# Interface mutations in an antibody Fv designed against human COQ4

The target was human ubiquinone biosynthesis protein COQ4 homolog (COQ4), a mitochondrial protein required for making coenzyme Q.

Target sequence: SDGAGPLYSHHLPTSPLQKGLLAAGSAAMALYNPYRHDMVAVLGETTGHRTLKVLRDQMRRDPEGAQILQERPRISTSTLDLGKLQSLPEGSLGREYLRFLDVNRVSPDTRAPTRFVDDEELAYVIQRYREVHDMLHTLLGMPTNILGEIVVKWFEAVQTGLPMCILGAFFGPIRLGAQSLQVLVSELIPWAVQNGRRAPCVLNLYYERRWEQSLRALREELGITAPPMHVQGLA

The site comprised helix and loop residues, mainly from two stretches of COQ4. The first, Asp62 to Pro73, was rich in acidic and amide side chains. The second, Pro200 to Glu221, included the basic pair Arg209 and Arg210. The binder was a 234-residue antibody Fv, made of the variable domains of a heavy chain (HC) and a light chain (LC).

Starting sequences: VH: QVQLVQSGAEVKKPGASVKVSCKASGYTFTDYHMHWVRQAPGQGLEWMGYINPNRGNTKYAQNFQDRVTMTRDTSISTAYMELSRLRSDDTAVYYCAREGKTNWFTGYFDYWGQGTTVTVSS VL: DIVMSQSPSSLSASVGDRVTITCKSSQSVLYSRNNKNYLAWYQQKPGKSPKLLIYWASTRESGVPDRFSGSGSGTDFTLTISSLQPEDFATYYCQQHVSWYTFGQGTKLEIK

Here is the predicted structure of the unmutated complex.
Amino acid sequence: SDGAGPLYSHHLPTSPLQKGLLAAGSAAMALYNPYRHDMVAVLGETTGHRTLKVLRDQMRRDPEGAQILQERPRISTSTLDLGKLQSLPEGSLGREYLRFLDVNRVSPDTRAPTRFVDDEELAYVIQRYREVHDMLHTLLGMPTNILGEIVVKWFEAVQTGLPMCILGAFFGPIRLGAQSLQVLVSELIPWAVQNGRRAPCVLNLYYERRWEQSLRALREELGITAPPMHVQGLA
Amino acid sequence: QVQLVQSGAEVKKPGASVKVSCKASGYTFTDYHMHWVRQAPGQGLEWMGYINPNRGNTKYAQNFQDRVTMTRDTSISTAYMELSRLRSDDTAVYYCAREGKTNWFTGYFDYWGQGTTVTVSS
Amino acid sequence: DIVMSQSPSSLSASVGDRVTITCKSSQSVLYSRNNKNYLAWYQQKPGKSPKLLIYWASTRESGVPDRFSGSGSGTDFTLTISSLQPEDFATYYCQQHVSWYTFGQGTKLEIK
């Protein structure tokens, strides 16, 4: 009945009133303290239902996206064969992803588990988006510094329409210095928006079957252009 | 060289179950999806479903969804297809087939097992 | 689901003849992102397992004689055998793999 076990691992069932309070509280907390990444996650999970349905529906219509929804691949420390990735040729997606992780000192396991989405398939979609986020850094050539994250958020906002991506894109720049903000507005946002509109939905890419693909070839397939500058040194 | 070797012919009564094995060699078993396709006497090929041997997840064709189970044992590079509640019209040759890597999400079936004849008779 | 229809269901021909088998899908099998038709052709001789002949609608598999050719795009596809040999008498199947996996009903090619 209604008190049966969870729809998925970590699921916390909530009433519509509880979701409203979580959404309002998480939005307020994220705006008040931008370092509350847990509140951004709560906001995404409690406000994203309609957008997640749109994303899931378009994934179902795309042949590659449909396979992803069927097979539910995961990108995590427990699912990646790092030795295999290290053995791949220079310039392959897998090798460049591993380089991104090493250079930026990040792990695929840095993302919080999904808790407040009351549909198992939509919970997978938002979890997939979170796991794919680091892959988008690799595709776009963006580091994990503040400027790079904001650029990726602009791309994601255009691609997905998720409320949390829109929030991050618009409010993330508050923490930038004047020079980085100028470069962001004049060069990087236009680039991110153009590529976000041009590229097919990046959630429809089965990255785990594409590790051997040349990153150059993949960018050409997606219509993603080189960034207008090297962002790593602009911290 | 890639080779798929299936278990021997089976004779079953209606209502029983059958489990067909398919042992793979000559390639990395967990890197390729394994499909099952059946062919009734004098009839065409009918796709039954697949298993991803790496994760063990499956997709079944709609008309087999409630009766078929596909599994694998990665330690011996073997895929299994079990069909329950057998009927006389399940009499067929059952093939395993490997999905080749021809693009980044689906492929054609590049290697086939020799087939396993399953006869369902009262 | 994409339904595959083959024509004719059977065909009688003589050694040396040019043979054409058609396959029609209920929906396009062209995947626009890579511009490939996800259409394969298989040959099956009596008592044997199927053998891949053609993939991506028109590309011959390694070891397949030049007399086999595939053509078509979208929903309409053709397998042509330019000069029929005795070993070509078999049943031929088309298959789409753009949206899950579906076979045509088969075309039996018999000696006249």

All structures and changes in binding described here were computed, and none was measured experimentally. Residues were numbered sequentially along each chain, without an antibody numbering scheme; those lacking an HC or LC label belong to COQ4. Each design was made from, and compared with, the best design up to that point, termed the template.

## 1. HC p.Lys59Ser

The HC p.Lys59Ser variant was predicted to be a far worse binder of COQ4 than the template. HC Lys59, in CDR-H2, had rested against Gln70, whereas the serine variant could not be placed reliably on the target. Serine may have been too short to replace the contact made by the long lysine side chain. The starting design remained the template.

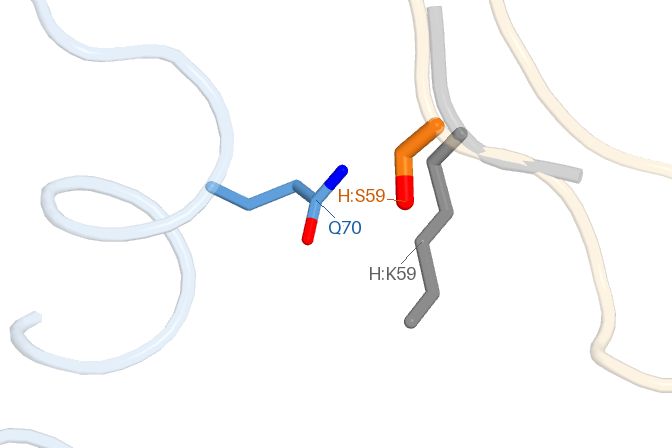
HC p.Lys59Ser beside COQ4 Gln70, with the old side chain in gray, the new one in orange and target residues in blue. In every panel, a dashed line is a polar contact in that particular model; some don't hold up in repeat predictions, and the text doesn't count them.

## 2. HC p.Lys59Asp

When HC p.Lys59Asp was assessed, the modelled binder fell far short of the template. No dependable bound arrangement emerged to show what became of the Gln70 contact. Since neutral serine had also fared badly, the loss of lysine's length or positive charge was a likelier cause than the added acid alone. The mutation was discarded.

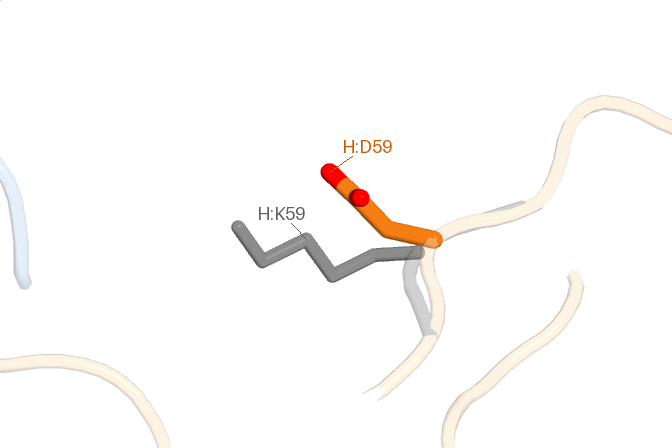
HC p.Lys59Asp, with the template superposed on the new pose and no COQ4 residue near enough to be drawn.

## 3. LC p.Arg33Gln

Were the binder to take on LC p.Arg33Gln, the expected result would be a large loss of binding. LC Arg33, in CDR-L1, had formed salt bridges with Asp62 and Glu64 and lain against Leu205 and Glu221. With glutamine, the position of the Fv became uncertain. Pairing with the acidic patch apparently outweighed any repulsion from nearby Arg210, and the arginine was retained.

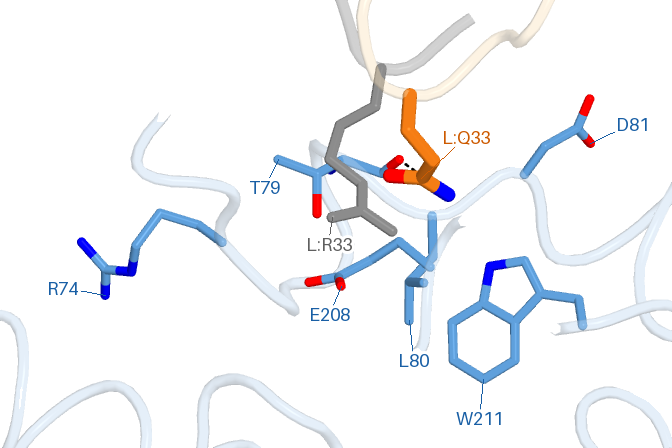
LC p.Arg33Gln, with the template superposed on the new pose, near COQ4 Arg74, Thr79, Leu80, Asp81, Glu208 and Trp211.

## 4. HC p.Arg55Ile

The HC p.Arg55Ile mutation enhanced predicted affinity for COQ4. Arginine at this CDR-H2 position had hydrogen-bonded to the Arg72 backbone, while isoleucine lay against Glu71. New hydrogen bonds also joined HC Asn52 to Glu71 and HC Asn57 to the Glu71 backbone. The compact, branched side chain may have let the loop settle more closely around that glutamate. This design became the template.

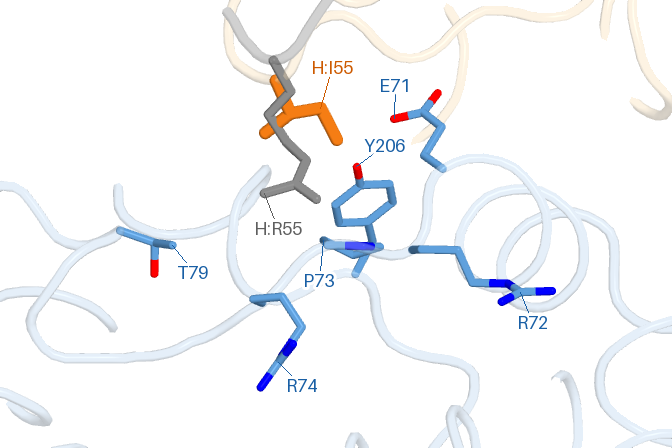
HC p.Arg55Ile with COQ4 Glu71, Arg72, Pro73, Arg74, Thr79 and Tyr206.

## 5. HC p.His33Asp/p.Trp104Val

For HC p.His33Asp/p.Trp104Val, the direction of computed binding was steeply downward. In the template, HC His33 of CDR-H1 had hydrogen-bonded to Glu71 and touched Arg209, while HC Trp104 of CDR-H3 had covered Arg210, Glu212 and Gln213. The variant gave no trustworthy complex. An acid facing Glu71, the loss of the broad indole ring, or both could have been responsible. Neither mutation was kept.

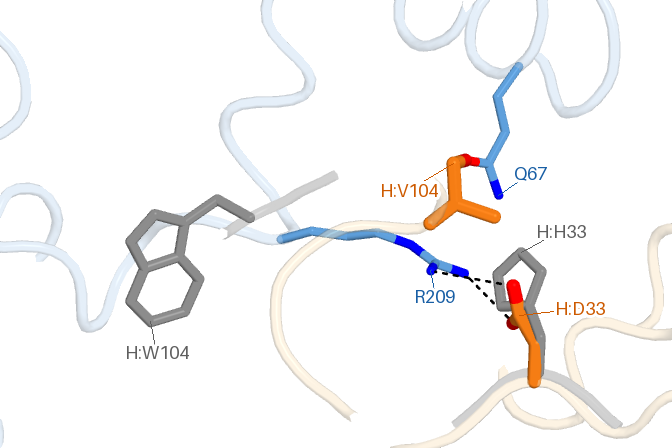
HC p.His33Asp/p.Trp104Val, with the template superposed on the new pose, near COQ4 Gln67 and Arg209.

## 6. HC p.Lys59Ile/LC p.Val98Met

Against COQ4, the HC p.Lys59Ile/LC p.Val98Met variant was modelled as a much poorer binder than the template. HC Lys59 had contacted Gln70, and LC Val98 of CDR-L3 had only grazed Pro63; their replacements could not be located with confidence. The outcome resembled those of the earlier lysine replacements, although crowding by methionine could not be excluded. The template was unchanged.

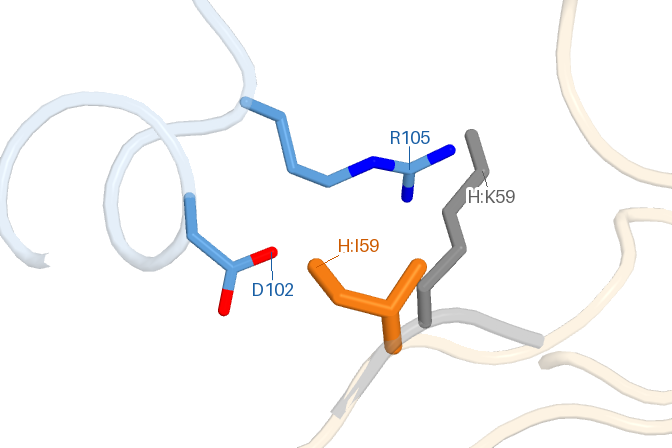
HC p.Lys59Ile, with the template superposed on the new pose, near COQ4 Asp102 and Arg105.

## 7. HC p.His33Trp/p.Trp104Tyr

With HC p.His33Trp/p.Trp104Tyr, the binder was predicted to underperform the template. HC Trp33 spread across Gln67, Glu71, Tyr206 and Arg209 but lacked the histidine's hydrogen bond to Glu71. HC Tyr104 met Glu221 instead of Arg210, Glu212 and Gln213, leaving the latter two to HC Asn103. Meanwhile, HC Ile55 lost contact with Glu71, and HC Lys101 approached the like-charged Lys84. Broader packing seemingly did not make up for these disturbances, though neither mutation could be blamed alone. Both were dropped.

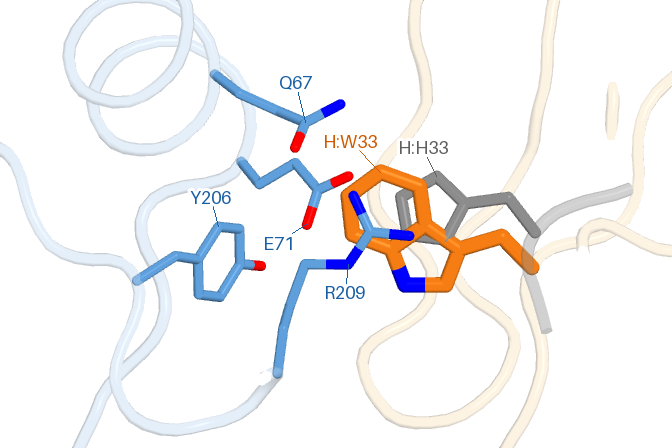
HC p.His33Trp with COQ4 Gln67, Glu71, Tyr206 and Arg209.

## 8. HC p.His33Asn/p.Phe105Tyr

Taking on HC p.His33Asn/p.Phe105Tyr resulted in an improvement in predicted binding. HC Asn33 preserved the hydrogen bond to Glu71 without the histidine's packing. In CDR-H3, HC Phe105 had lain against Pro63 and Glu64, its backbone bonded to Arg209; HC Tyr105 instead hydrogen-bonded to Arg210 and Glu221. Elsewhere, HC Asn52 closed against Glu71 and HC Ile55 reached Pro73, while HC Asp31 lost its salt bridge to Lys84 and LC Arg33 left Glu221.

The tyrosine hydroxyl plausibly suited this charged surface, but its contribution was not separated from that of the asparagine. Both mutations joined HC p.Arg55Ile in the template.

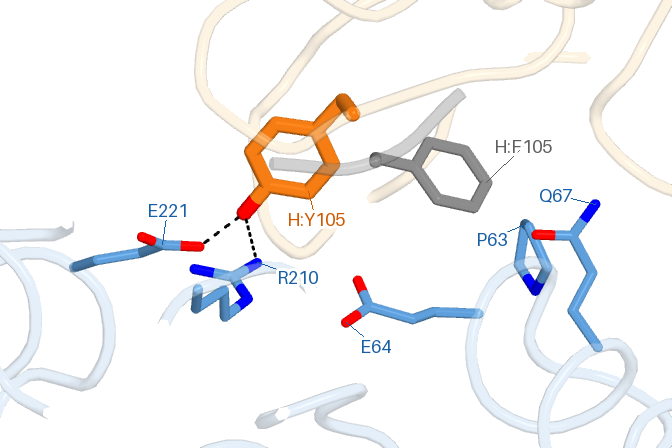
HC p.Phe105Tyr with COQ4 Pro63, Glu64, Gln67, Arg210 and Glu221.

## 9. HC p.Asn57Trp/p.Thr58Gln

The HC p.Asn57Trp/p.Thr58Gln mutations greatly reduced computed affinity. In CDR-H2, HC Asn57 had sat against Glu71 and hydrogen-bonded to its backbone, while the HC Thr58 backbone had bonded to Gln70. No reliable binding mode was obtained for the variant. Added bulk at either position may have obstructed this close approach, and the pair was not carried forward.

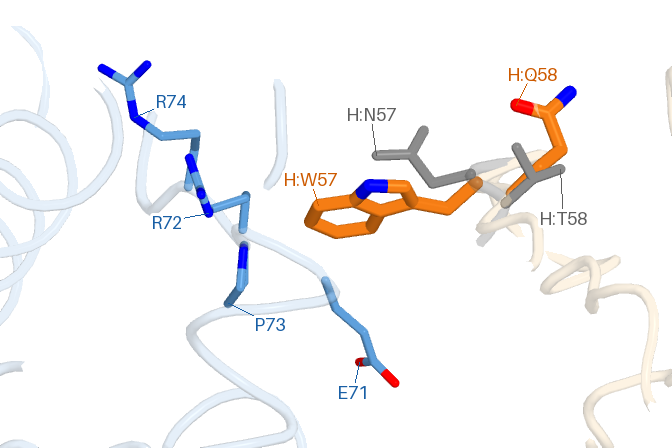
HC p.Asn57Trp/p.Thr58Gln, with the template superposed on the new pose, near COQ4 Glu71, Arg72, Pro73 and Arg74.

## 10. HC p.Thr58Gly

For HC p.Thr58Gly, predicted binding moved in neither direction to any clear degree. Glycine kept the hydrogen bond to Gln70, which came from the binder's backbone and so apparently did not need the threonine side chain. HC Asp31 regained its salt bridge with Lys84, and HC Tyr105 leaned onto Arg210. The template kept threonine.

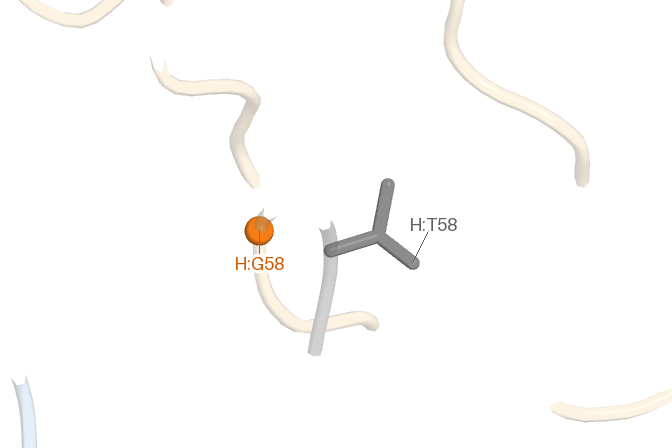
HC p.Thr58Gly, with no COQ4 residue near enough to be drawn.

## 11. HC p.Asn57Gly

The HC p.Asn57Gly variant was predicted to be about as good a binder as the template. Glycine gave up the asparagine's hold on Glu71 and made no persistent contact, and HC Asn33 also lost its hydrogen bond to Glu71. Salt bridges from HC Asp31 to Lys84 and from LC Arg33 to Glu221 may have compensated. The mutation was not adopted.

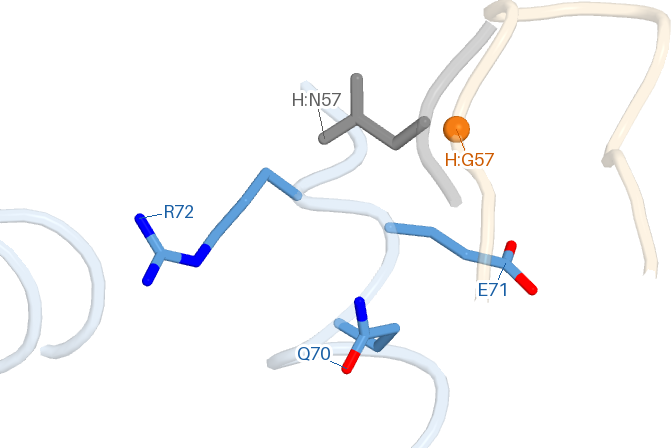
HC p.Asn57Gly with COQ4 Gln70, Glu71 and Arg72.

## 12. HC p.Asn57Ser

On assessment of HC p.Asn57Ser, the modelled binder underperformed the template. Serine reproduced the asparagine's contacts with Glu71, and salt bridges formed from HC Asp31 to Lys84 and from HC Glu99 to Arg209. However, HC Lys101 drew near Lys84, and LC Tyr31 no longer rested against Asp62. These mixed changes did not explain why serine fared worse when glycine had been tolerated. Asparagine was retained.

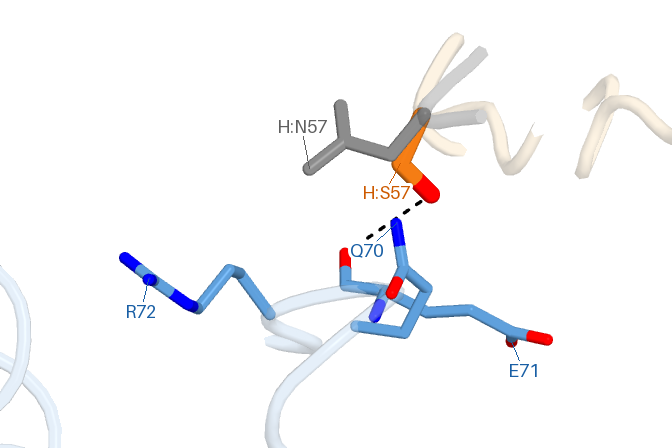
HC p.Asn57Ser with COQ4 Gln70, Glu71 and Arg72.

## 13. LC p.Trp100Ala

Introducing LC p.Trp100Ala resulted in a large predicted loss of binding. This CDR-L3 tryptophan had spanned the helical residues Ala66, Gln67 and Gln70, whereas alanine made no lasting contact. CDR-H3 contacts changed too: HC Trp104 exchanged Gln213 for Glu64, HC Tyr105 lost its hydrogen bond to Glu221, and HC Lys101 neared Lys84, which paired again with HC Asp31. The CDR-L3 indole probably both covered the helix and helped to seat the Fv. It stayed in the template.

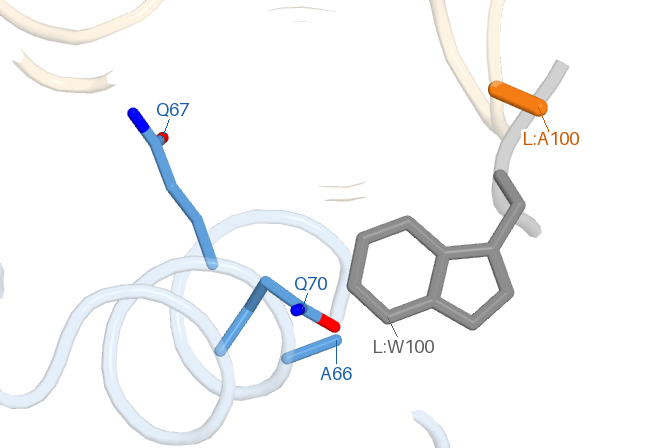
LC p.Trp100Ala with COQ4 Ala66, Gln67 and Gln70.

## 14. HC p.Thr106Tyr

The HC p.Thr106Tyr mutation slightly enhanced predicted affinity. Threonine at this CDR-H3 position had only brushed Gln67 and Arg209, whereas tyrosine lay against Arg209 and hydrogen-bonded to its backbone. The longer, hydroxyl-tipped side chain probably bridged a gap that threonine had left open. The mutation was carried forward.

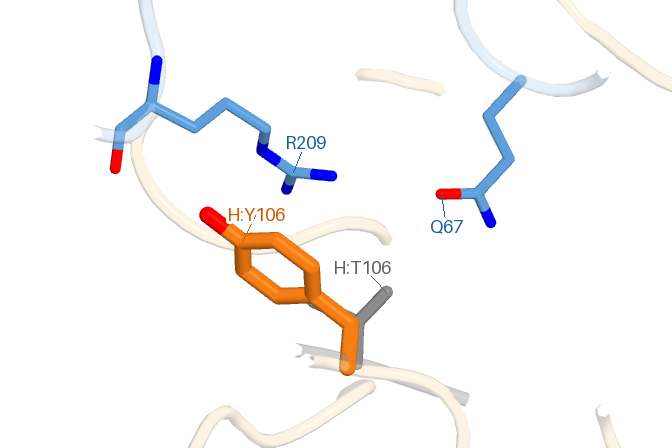
HC p.Thr106Tyr with COQ4 Gln67 and Arg209.

## Best design and site preferences

Design 14, carrying HC p.His33Asn/p.Arg55Ile/p.Phe105Tyr/p.Thr106Tyr, was the best overall. It was predicted to bind far better than the starting Fv, and its interface was modelled with confidence.

Final sequences: VH: QVQLVQSGAEVKKPGASVKVSCKASGYTFTDYNMHWVRQAPGQGLEWMGYINPNIGNTKYAQNFQDRVTMTRDTSISTAYMELSRLRSDDTAVYYCAREGKTNWYYGYFDYWGQGTTVTVSS VL: DIVMSQSPSSLSASVGDRVTITCKSSQSVLYSRNNKNYLAWYQQKPGKSPKLLIYWASTRESGVPDRFSGSGSGTDFTLTISSLQPEDFATYYCQQHVSWYTFGQGTKLEIK

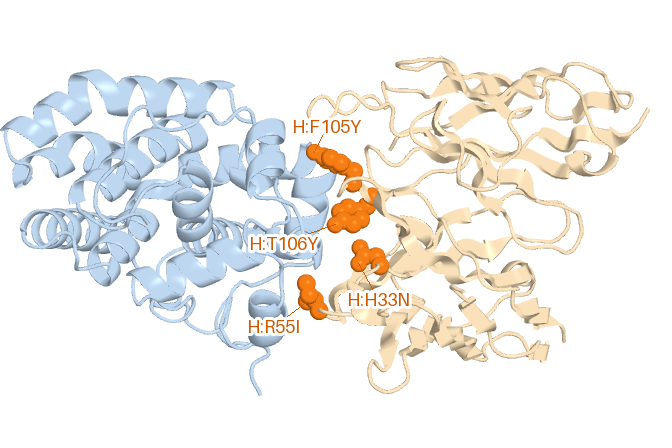
The whole final complex, with COQ4 in pale blue, the Fv in pale orange and side chains differing from the start as orange spheres.

Around COQ4 Glu71, the predictions favored neutral hydrogen-bonding side chains (HC Asn33, HC Tyr50 and HC Asn52), flanked by a compact hydrophobic residue, HC Ile55. Toward Arg209, Arg210 and their neighbors, they favored the aromatics HC Trp104, HC Tyr105 and HC Tyr106, with the tyrosines adding hydrogen bonds. The support for HC Asn33 and HC Tyr105 applied only to the pair. They also favored keeping the long, basic HC Lys59 beside Gln70, the positive LC Arg33 at Asp62 and Glu64, and the broad ring of LC Trp100 over Ala66, Gln67 and Gln70.

Glycine was tolerated, without gain, at either HC position 57 or 58. The predictions disfavored short side chains at HC 59, serine at HC 57, neutralizing LC Arg33 and truncating LC Trp100. On the evidence of paired mutations only, they also disfavored enlarging HC 57 and 58 together, and placing an acidic or bulky residue at HC 33 while replacing HC Trp104.